User: The target is the actinomycete lipoprotein CseA, or possibly one domain of it: MPAHLVKAALALASTAGLTLVTAPAHADQGPVDASVWKQLAPTVSATAKYRYVPLALAAGYKPNPCTMDMNDGKGAMGYHYIDPKLYGSLDPVKPAALLYEDDGRGGRRLTGVEWIVKAGKNTARPTMFGRKFEGPVTAHHNSTIPTHYSLHAWLYKKNPSGLFYEWNPDVKCPYPGAPG

The starting binder is a nanobody: QVQLQESGGGTVQPGGSLKLSCSAAPESFSRIRFMGWFRQAPGQEREFVAGIYLSSGTTYYADSVKGRFTISRDNAMNAVYLQMNSVKAEDTAVYYCAALLKSISIVSSYKDYYWGQGTQVTVSS

Here is the predicted structure of the unmutated complex.
Amino acid sequence: MPAHLVKAALALASTAGLTLVTAPAHADQGPVDASVWKQLAPTVSATAKYRYVPLALAAGYKPNPCTMDMNDGKGAMGYHYIDPKLYGSLDPVKPAALLYEDDGRGGRRLTGVEWIVKAGKNTARPTMFGRKFEGPVTAHHNSTIPTHYSLHAWLYKKNPSGLFYEWNPDVKCPYPGAPG
Amino acid sequence: QVQLQESGGGTVQPGGSLKLSCSAAPESFSRIRFMGWFRQAPGQEREFVAGIYLSSGTTYYADSVKGRFTISRDNAMNAVYLQMNSVKAEDTAVYYCAALLKSISIVSSYKDYYWGQGTQVTVSS
């Protein structure tokens, strides 16, 4: 009965794979090693001050409505605070956007940052930190953000779906498009 | 284009109840993903009240109405309803039905919503 013993052992082991449903499905969002965190240290040093929102506003970042995934429960990006002068920056210390969520007390909590590159006719997809940018995200009729490639980095709130994955299931909007 | 028809507005005493309805033609309703209510009092900005995903039934409520208002859907009638209980003077406003289509994957402004004409709710003694 040797072949039947393999069934019993595999059945017990393979049920551990139930967590695969929660893992990021993106081919470009593999595990993040310590060298990537070292590359992000300048970003953290440059942007941690924006936990104090008035400093972000003074620097030129302006609030935009809360962005959430309308198709499924992938979560949200939260509020983008965008400085359009920084579009096209691939400088780790000059992200075009800061990401915020509601703190539950009428204020905003910094969750991460984002680099944004306009996606023109012949614009190549950028790479930073060993990750391809996502996109192109088509300009919405009612959006001030042009068609773009972007990279999110969840430096200040863990993203169970991946450090660089655009949707964070632990971030919520009060409703779709809530004002920033 | 989506046309939303509100009904049920009127005058109600404090502590009373009122039910608002919003409907669309069947072909329009089938294109809607998220539907709900906003309100605007004179001199105030329009504020969210309640919303519902039509497929999953997941609901959203503003903190100011939680426990008093209930949003519901009736897919057979191509409608959503707002049951307003224990109403207060501060609930006085024009209530607007609002909808987001299935074709939209990201919402970036109020302009992404389709809006009804509004129905007045007045809470007075």

How does it sit?

Advisor: It lies across several target loops. Numbering each chain sequentially, binder R33, Y53, L100 and V107 gather around target M70, while binder F34, L100, V107 and Y113 meet target P176. The framework's F38 and F48 rest against target Y175, and CDR3 reaches target H140, N142 and W167. All structures and outcomes here come from computation, not measurement. Each step is compared with the reference, the best design so far.

User: How does F34→D look for binding?

Advisor: Very poor; predicted binding deteriorates sharply. In CDR1, F34 packs against target P176, and with aspartate no reliable pose emerges. A short, charged side chain probably cannot replace an aromatic face against proline.

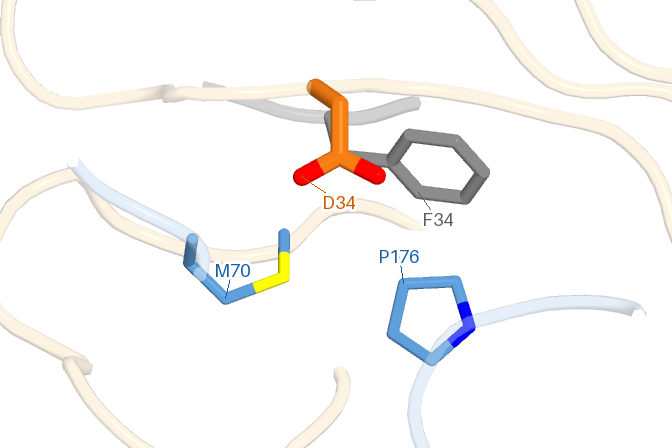
F34→D near target M70 and P176, with the old side chain gray, the new one orange and target residues blue. Only one of the repeated predictions is pictured each time, with dashes for its possible hydrogen bonds; the text goes by what most predictions agree on, which may be fewer bonds.

User: Is I106→T better, worse or the same as the reference?

Advisor: About the same, by prediction. This CDR3 isoleucine packs against target H140 and W167. The smaller, more polar threonine only grazes them and their neighbors, at little apparent cost in this design.

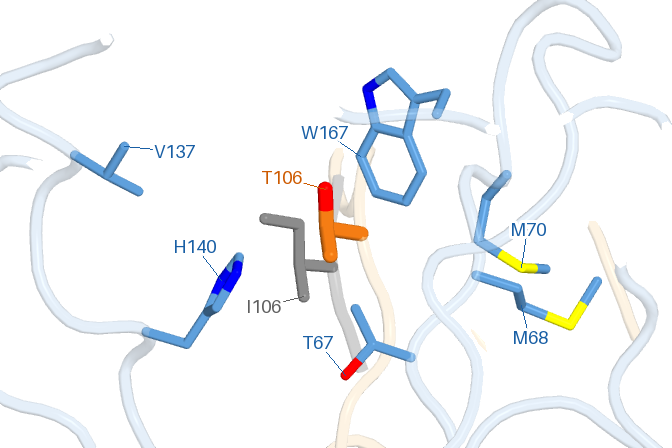
I106→T among target T67, M68, M70, V137, H140 and W167.

User: Would L100→V lose grip on the target?

Advisor: No, its predicted grip stays about the same. The shorter CDR3 side chain keeps target M70 but lets go of P176. Binder V107 gains a backbone hydrogen bond with target M68 while binder D112 loses its bond to target N142, so the changes may offset each other.

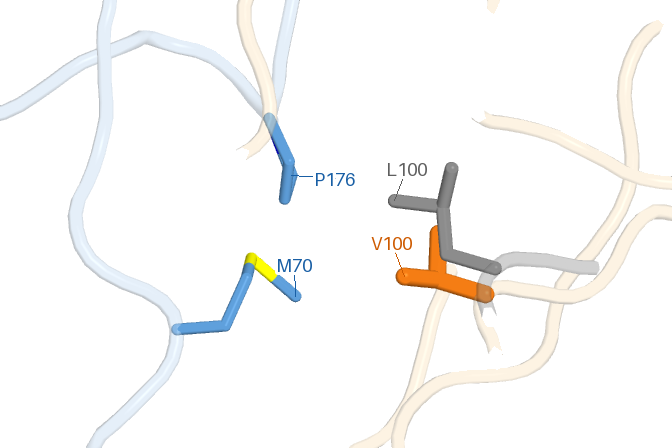
L100→V beside target M70 and P176.

User: How does R33→Y look?

Advisor: Poor; predicted binding deteriorates. In CDR1, arginine packs against target M70 and N71, hydrogen bonding to N71 and the M70 backbone. Tyrosine keeps the packing but bonds only to the N71 backbone. Arginine's flexible reach and branched polar tip may suit this loop better.

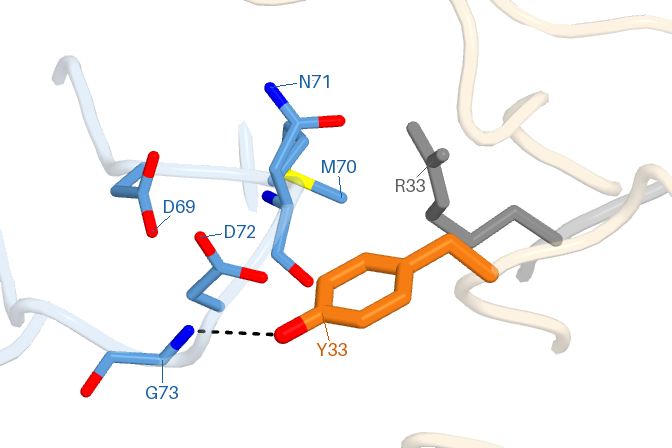
R33→Y along the target loop from D69 to G73.

User: Is S109→G better, worse or the same?

Advisor: Better, in the prediction. This CDR3 serine only brushes target N142, and glycine only brushes P65 and G177, so contacts don't explain the gain. Glycine's backbone freedom may help the loop settle. This variant becomes the reference.

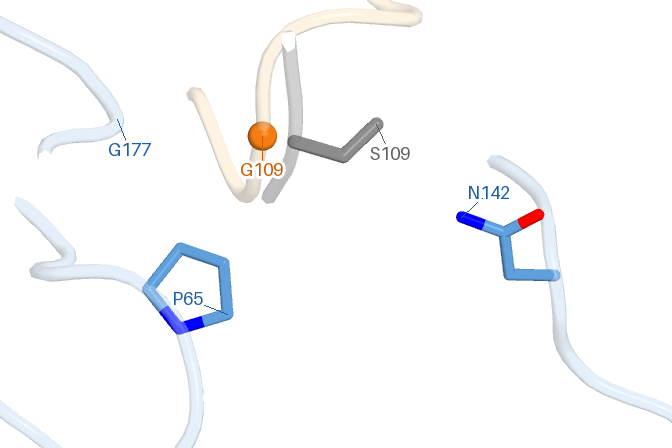
S109→G with target P65, N142 and G177.

User: Would D112→N loosen the grip?

Advisor: No, the modelled grip is about unchanged. In the reference, this CDR3 aspartate hydrogen bonds to target H140, whereas asparagine just skims H141 and N142. Neither that bond nor the negative charge seems essential.

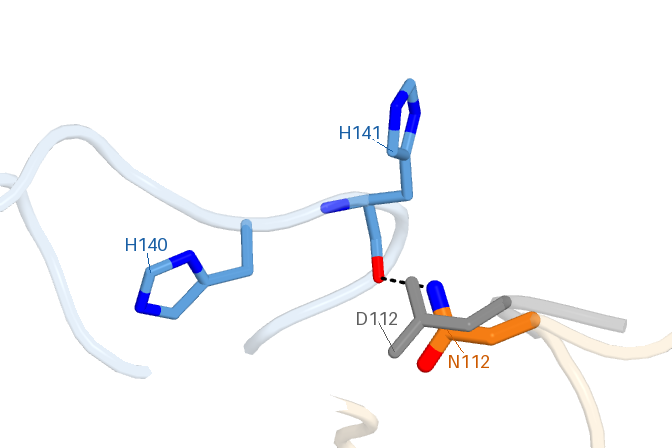
D112→N beside target H140 and H141.

User: What is the outlook for Y113→L?

Advisor: Very poor; predicted binding falls steeply. This CDR3 tyrosine hydrogen bonds to the backbone of target P176, and the leucine variant has no dependable pose. Leucine lacks both ring and hydroxyl, and either loss could matter.

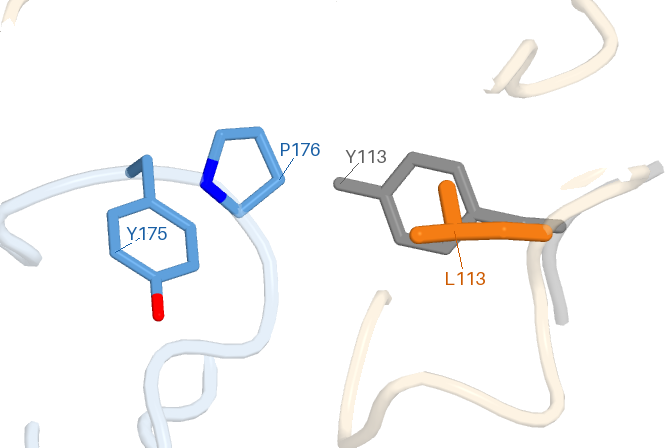
Y113→L near target Y175 and P176.

User: Does Y110→W come out better, worse or the same?

Advisor: Better, as predicted binding goes. In CDR3, tyrosine hydrogen bonds to target Y175 and packs against Y175 and P179. Tryptophan keeps a bond to Y175 and the P179 packing, and its broader ring may suit the proline.

The gain could also arise elsewhere. Binder Y53 and Y60 now pack against target M68, and binder S56 bonds to target D72, though Y60 leaves target P174 and Y175 and binder S105 loses its backbone bond with target M70. The reference now carries S109→G + Y110→W.

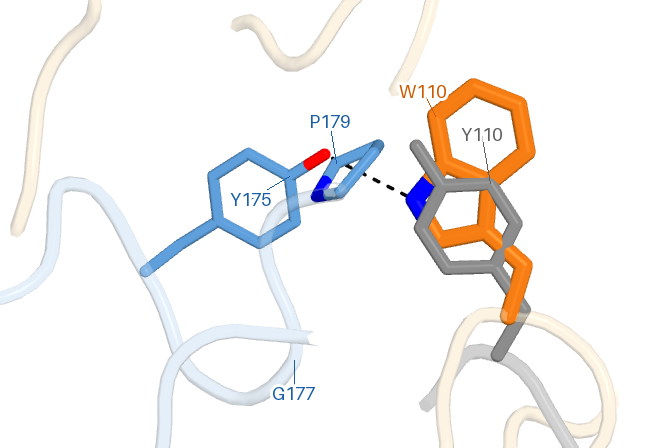
Y110→W with target Y175, G177 and P179.

User: Would I106→T lose grip on this reference?

Advisor: Yes, its predicted grip loosens. Isoleucine here only grazes the target, while threonine packs against target W167. However, the binder's Y53 and Y60 contacts with target M68 and its S56 bond to target D72 disappear, despite new packing by Y60 and L100. The same edit was neutral earlier, so its cost probably depends on the surrounding arrangement.

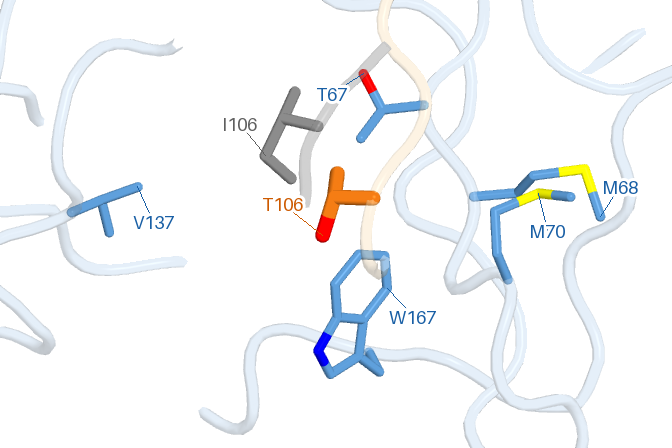
I106→T among target T67, M68, M70, V137 and W167.

User: How does R33→K look?

Advisor: Poor; computed binding deteriorates. Arginine in this reference simply packs against target M70. Lysine does too, and adds hydrogen bonds to N71 and the M70 backbone, while binder D112 stops packing against target H140. The contacts don't readily explain the decline, but positive charge alone appears insufficient.

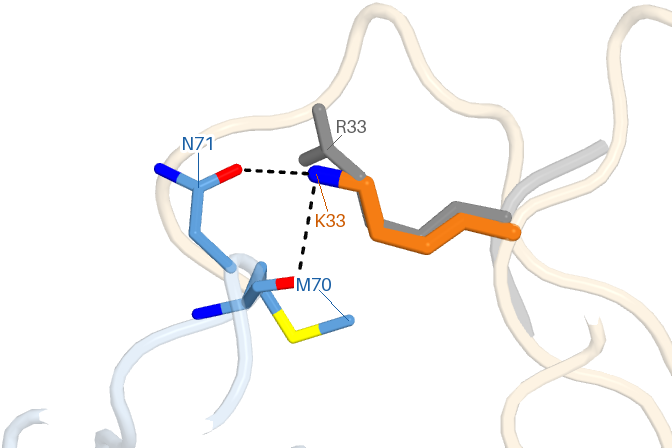
R33→K beside target M70 and N71.

User: Is F34→E better, worse or the same?

Advisor: Far worse, by prediction. Glutamate gives up the packing against target P176 and hardly reaches M70. Binder Y53 loses target M68, M70 and D72, while binder Y60 shifts to target Y175 and P176. As with aspartate, an acid seems ill suited to this nonpolar spot.

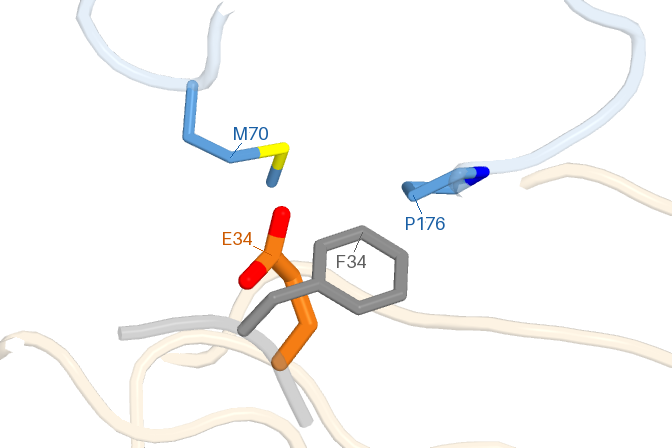
F34→E near target M70 and P176.

User: Would Y113→V lose grip?

Advisor: Yes, its expected grip loosens. The hydrogen bond to the target P176 backbone goes, and valine makes no lasting contact. Binder L100 also leaves P176, and binder W110 loses its bond to target Y175. Together with leucine, this suggests that aliphatic bulk cannot replace tyrosine's reach and bonding.

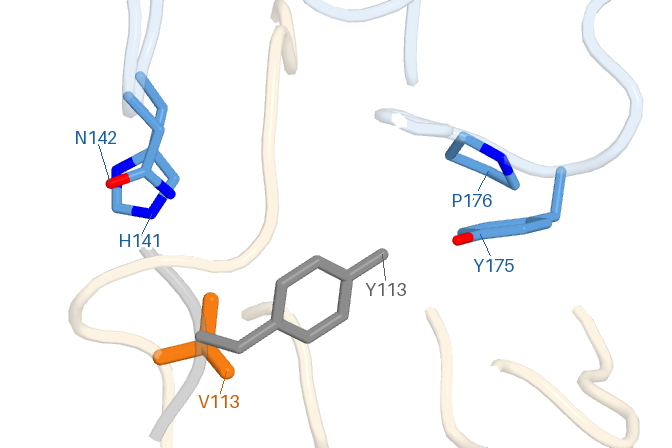
Y113→V with target H141, N142, Y175 and P176.

User: How does S108→N look?

Advisor: Unremarkable, with predicted binding about unchanged. This CDR3 serine touches the target only lightly. Asparagine packs against target N142 and S143, and binder T58 gains contact with target D72. There appears to be room here, but little reward for filling it.

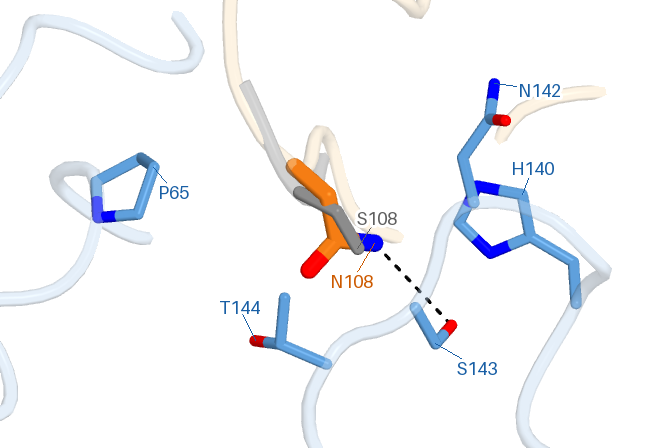
S108→N among target P65, H140, N142, S143 and T144.

User: Is L100→P better, worse or the same?

Advisor: Worse, in the model. Leucine packs against target P176, while proline only skims M70. Binder F38 also loses target Y175, and binder Y53 loses target M70 and D72. Valine gave up P176 harmlessly in the starting design, so proline's backbone constraint may be the problem.

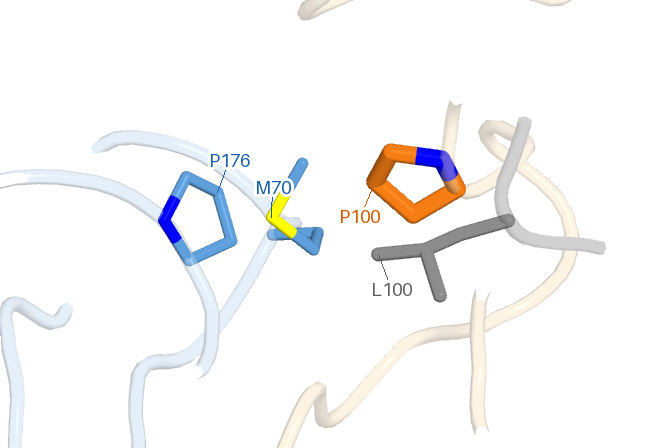
L100→P beside target M70 and P176.

User: Would V107→H loosen the grip?

Advisor: No, the predicted grip holds about steady. This CDR3 valine packs against target M70, P176 and G177. Histidine instead hydrogen bonds to T67 and packs against T67 and I145. Binder I106 gains packing, but the bonds from binder S56 and W110 disappear. It looks like an even trade.

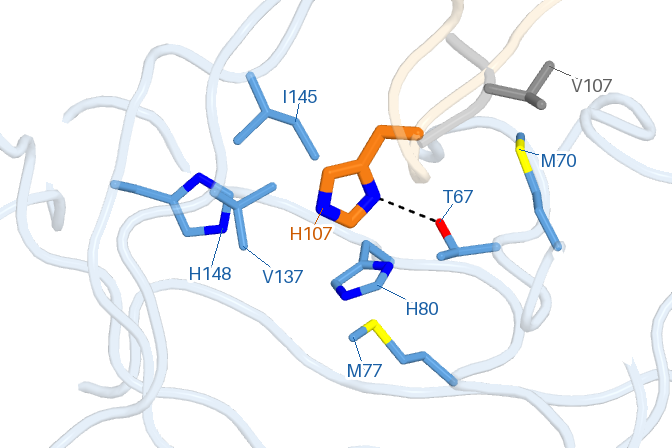
V107→H with target T67, M70, M77, H80, V137, I145 and H148.

User: What about S56→R for binding?

Advisor: Unremarkable; computed binding barely moves. This CDR2 serine hydrogen bonds to target D72. Arginine could in principle form a salt bridge there, but it only brushes N71, D72 and G73. The serine's bond seems dispensable.

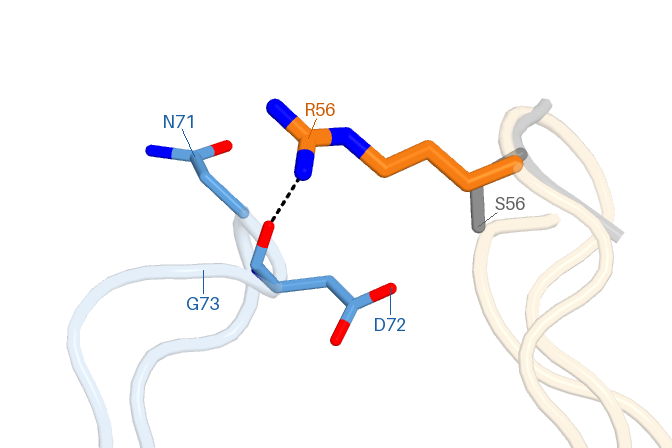
S56→R near target N71, D72 and G73.

User: Is Y53→F better, worse or the same?

Advisor: Better, by prediction, and it becomes the reference. Both rings pack against target M68, M70 and D72 from CDR2, so the contacts don't reveal why. The tyrosine hydroxyl makes no hydrogen bond to the target, and removing it may avoid burying a polar group beside the methionines.

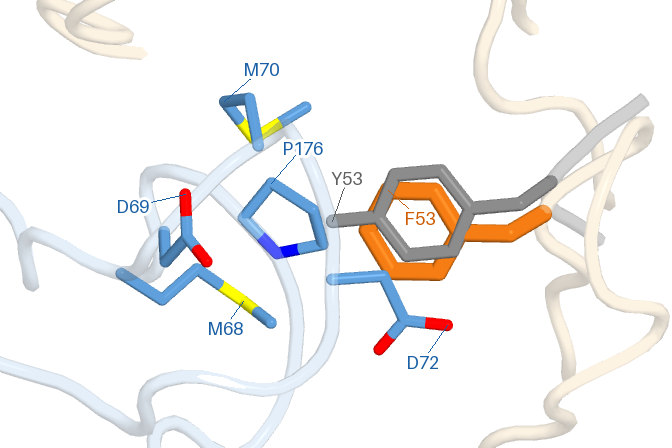
Y53→F with target M68, D69, M70, D72 and P176.

User: Which design is best overall?

Advisor: The one carrying Y53→F + S109→G + Y110→W. It has a confidently modelled interface and is predicted to bind far better than the start.

Its sequence is: QVQLQESGGGTVQPGGSLKLSCSAAPESFSRIRFMGWFRQAPGQEREFVAGIFLSSGTTYYADSVKGRFTISRDNAMNAVYLQMNSVKAEDTAVYYCAALLKSISIVSGWKDYYWGQGTQVTVSS

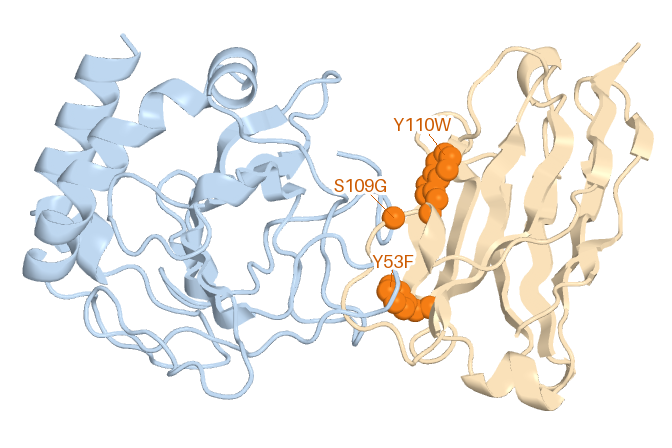
The final complex, with the target pale blue, the binder pale orange and the side chains that differ from the start as orange spheres.

User: What does this target want from a binder?

Advisor: The predictions favor nonpolar, largely aromatic cover for the target's M68 and M70 and its stretch from Y175 to P179. On the binder, that means F34 against P176, Y113 bonding to that proline's backbone, F53 over the methionines, and W110 bonding to Y175 and resting on P179. Binder F38 and F48 also meet Y175, though neither is varied here.

They also favor arginine at binder position 33, glycine at 109 and, once G109 and W110 are present, isoleucine at 106. Positions 56, 107, 108 and 112 tolerate the replacements tried without gaining, as does 100 with valine. They disfavor acids at 34, leucine or valine at 113, proline at 100, and lysine or tyrosine at 33.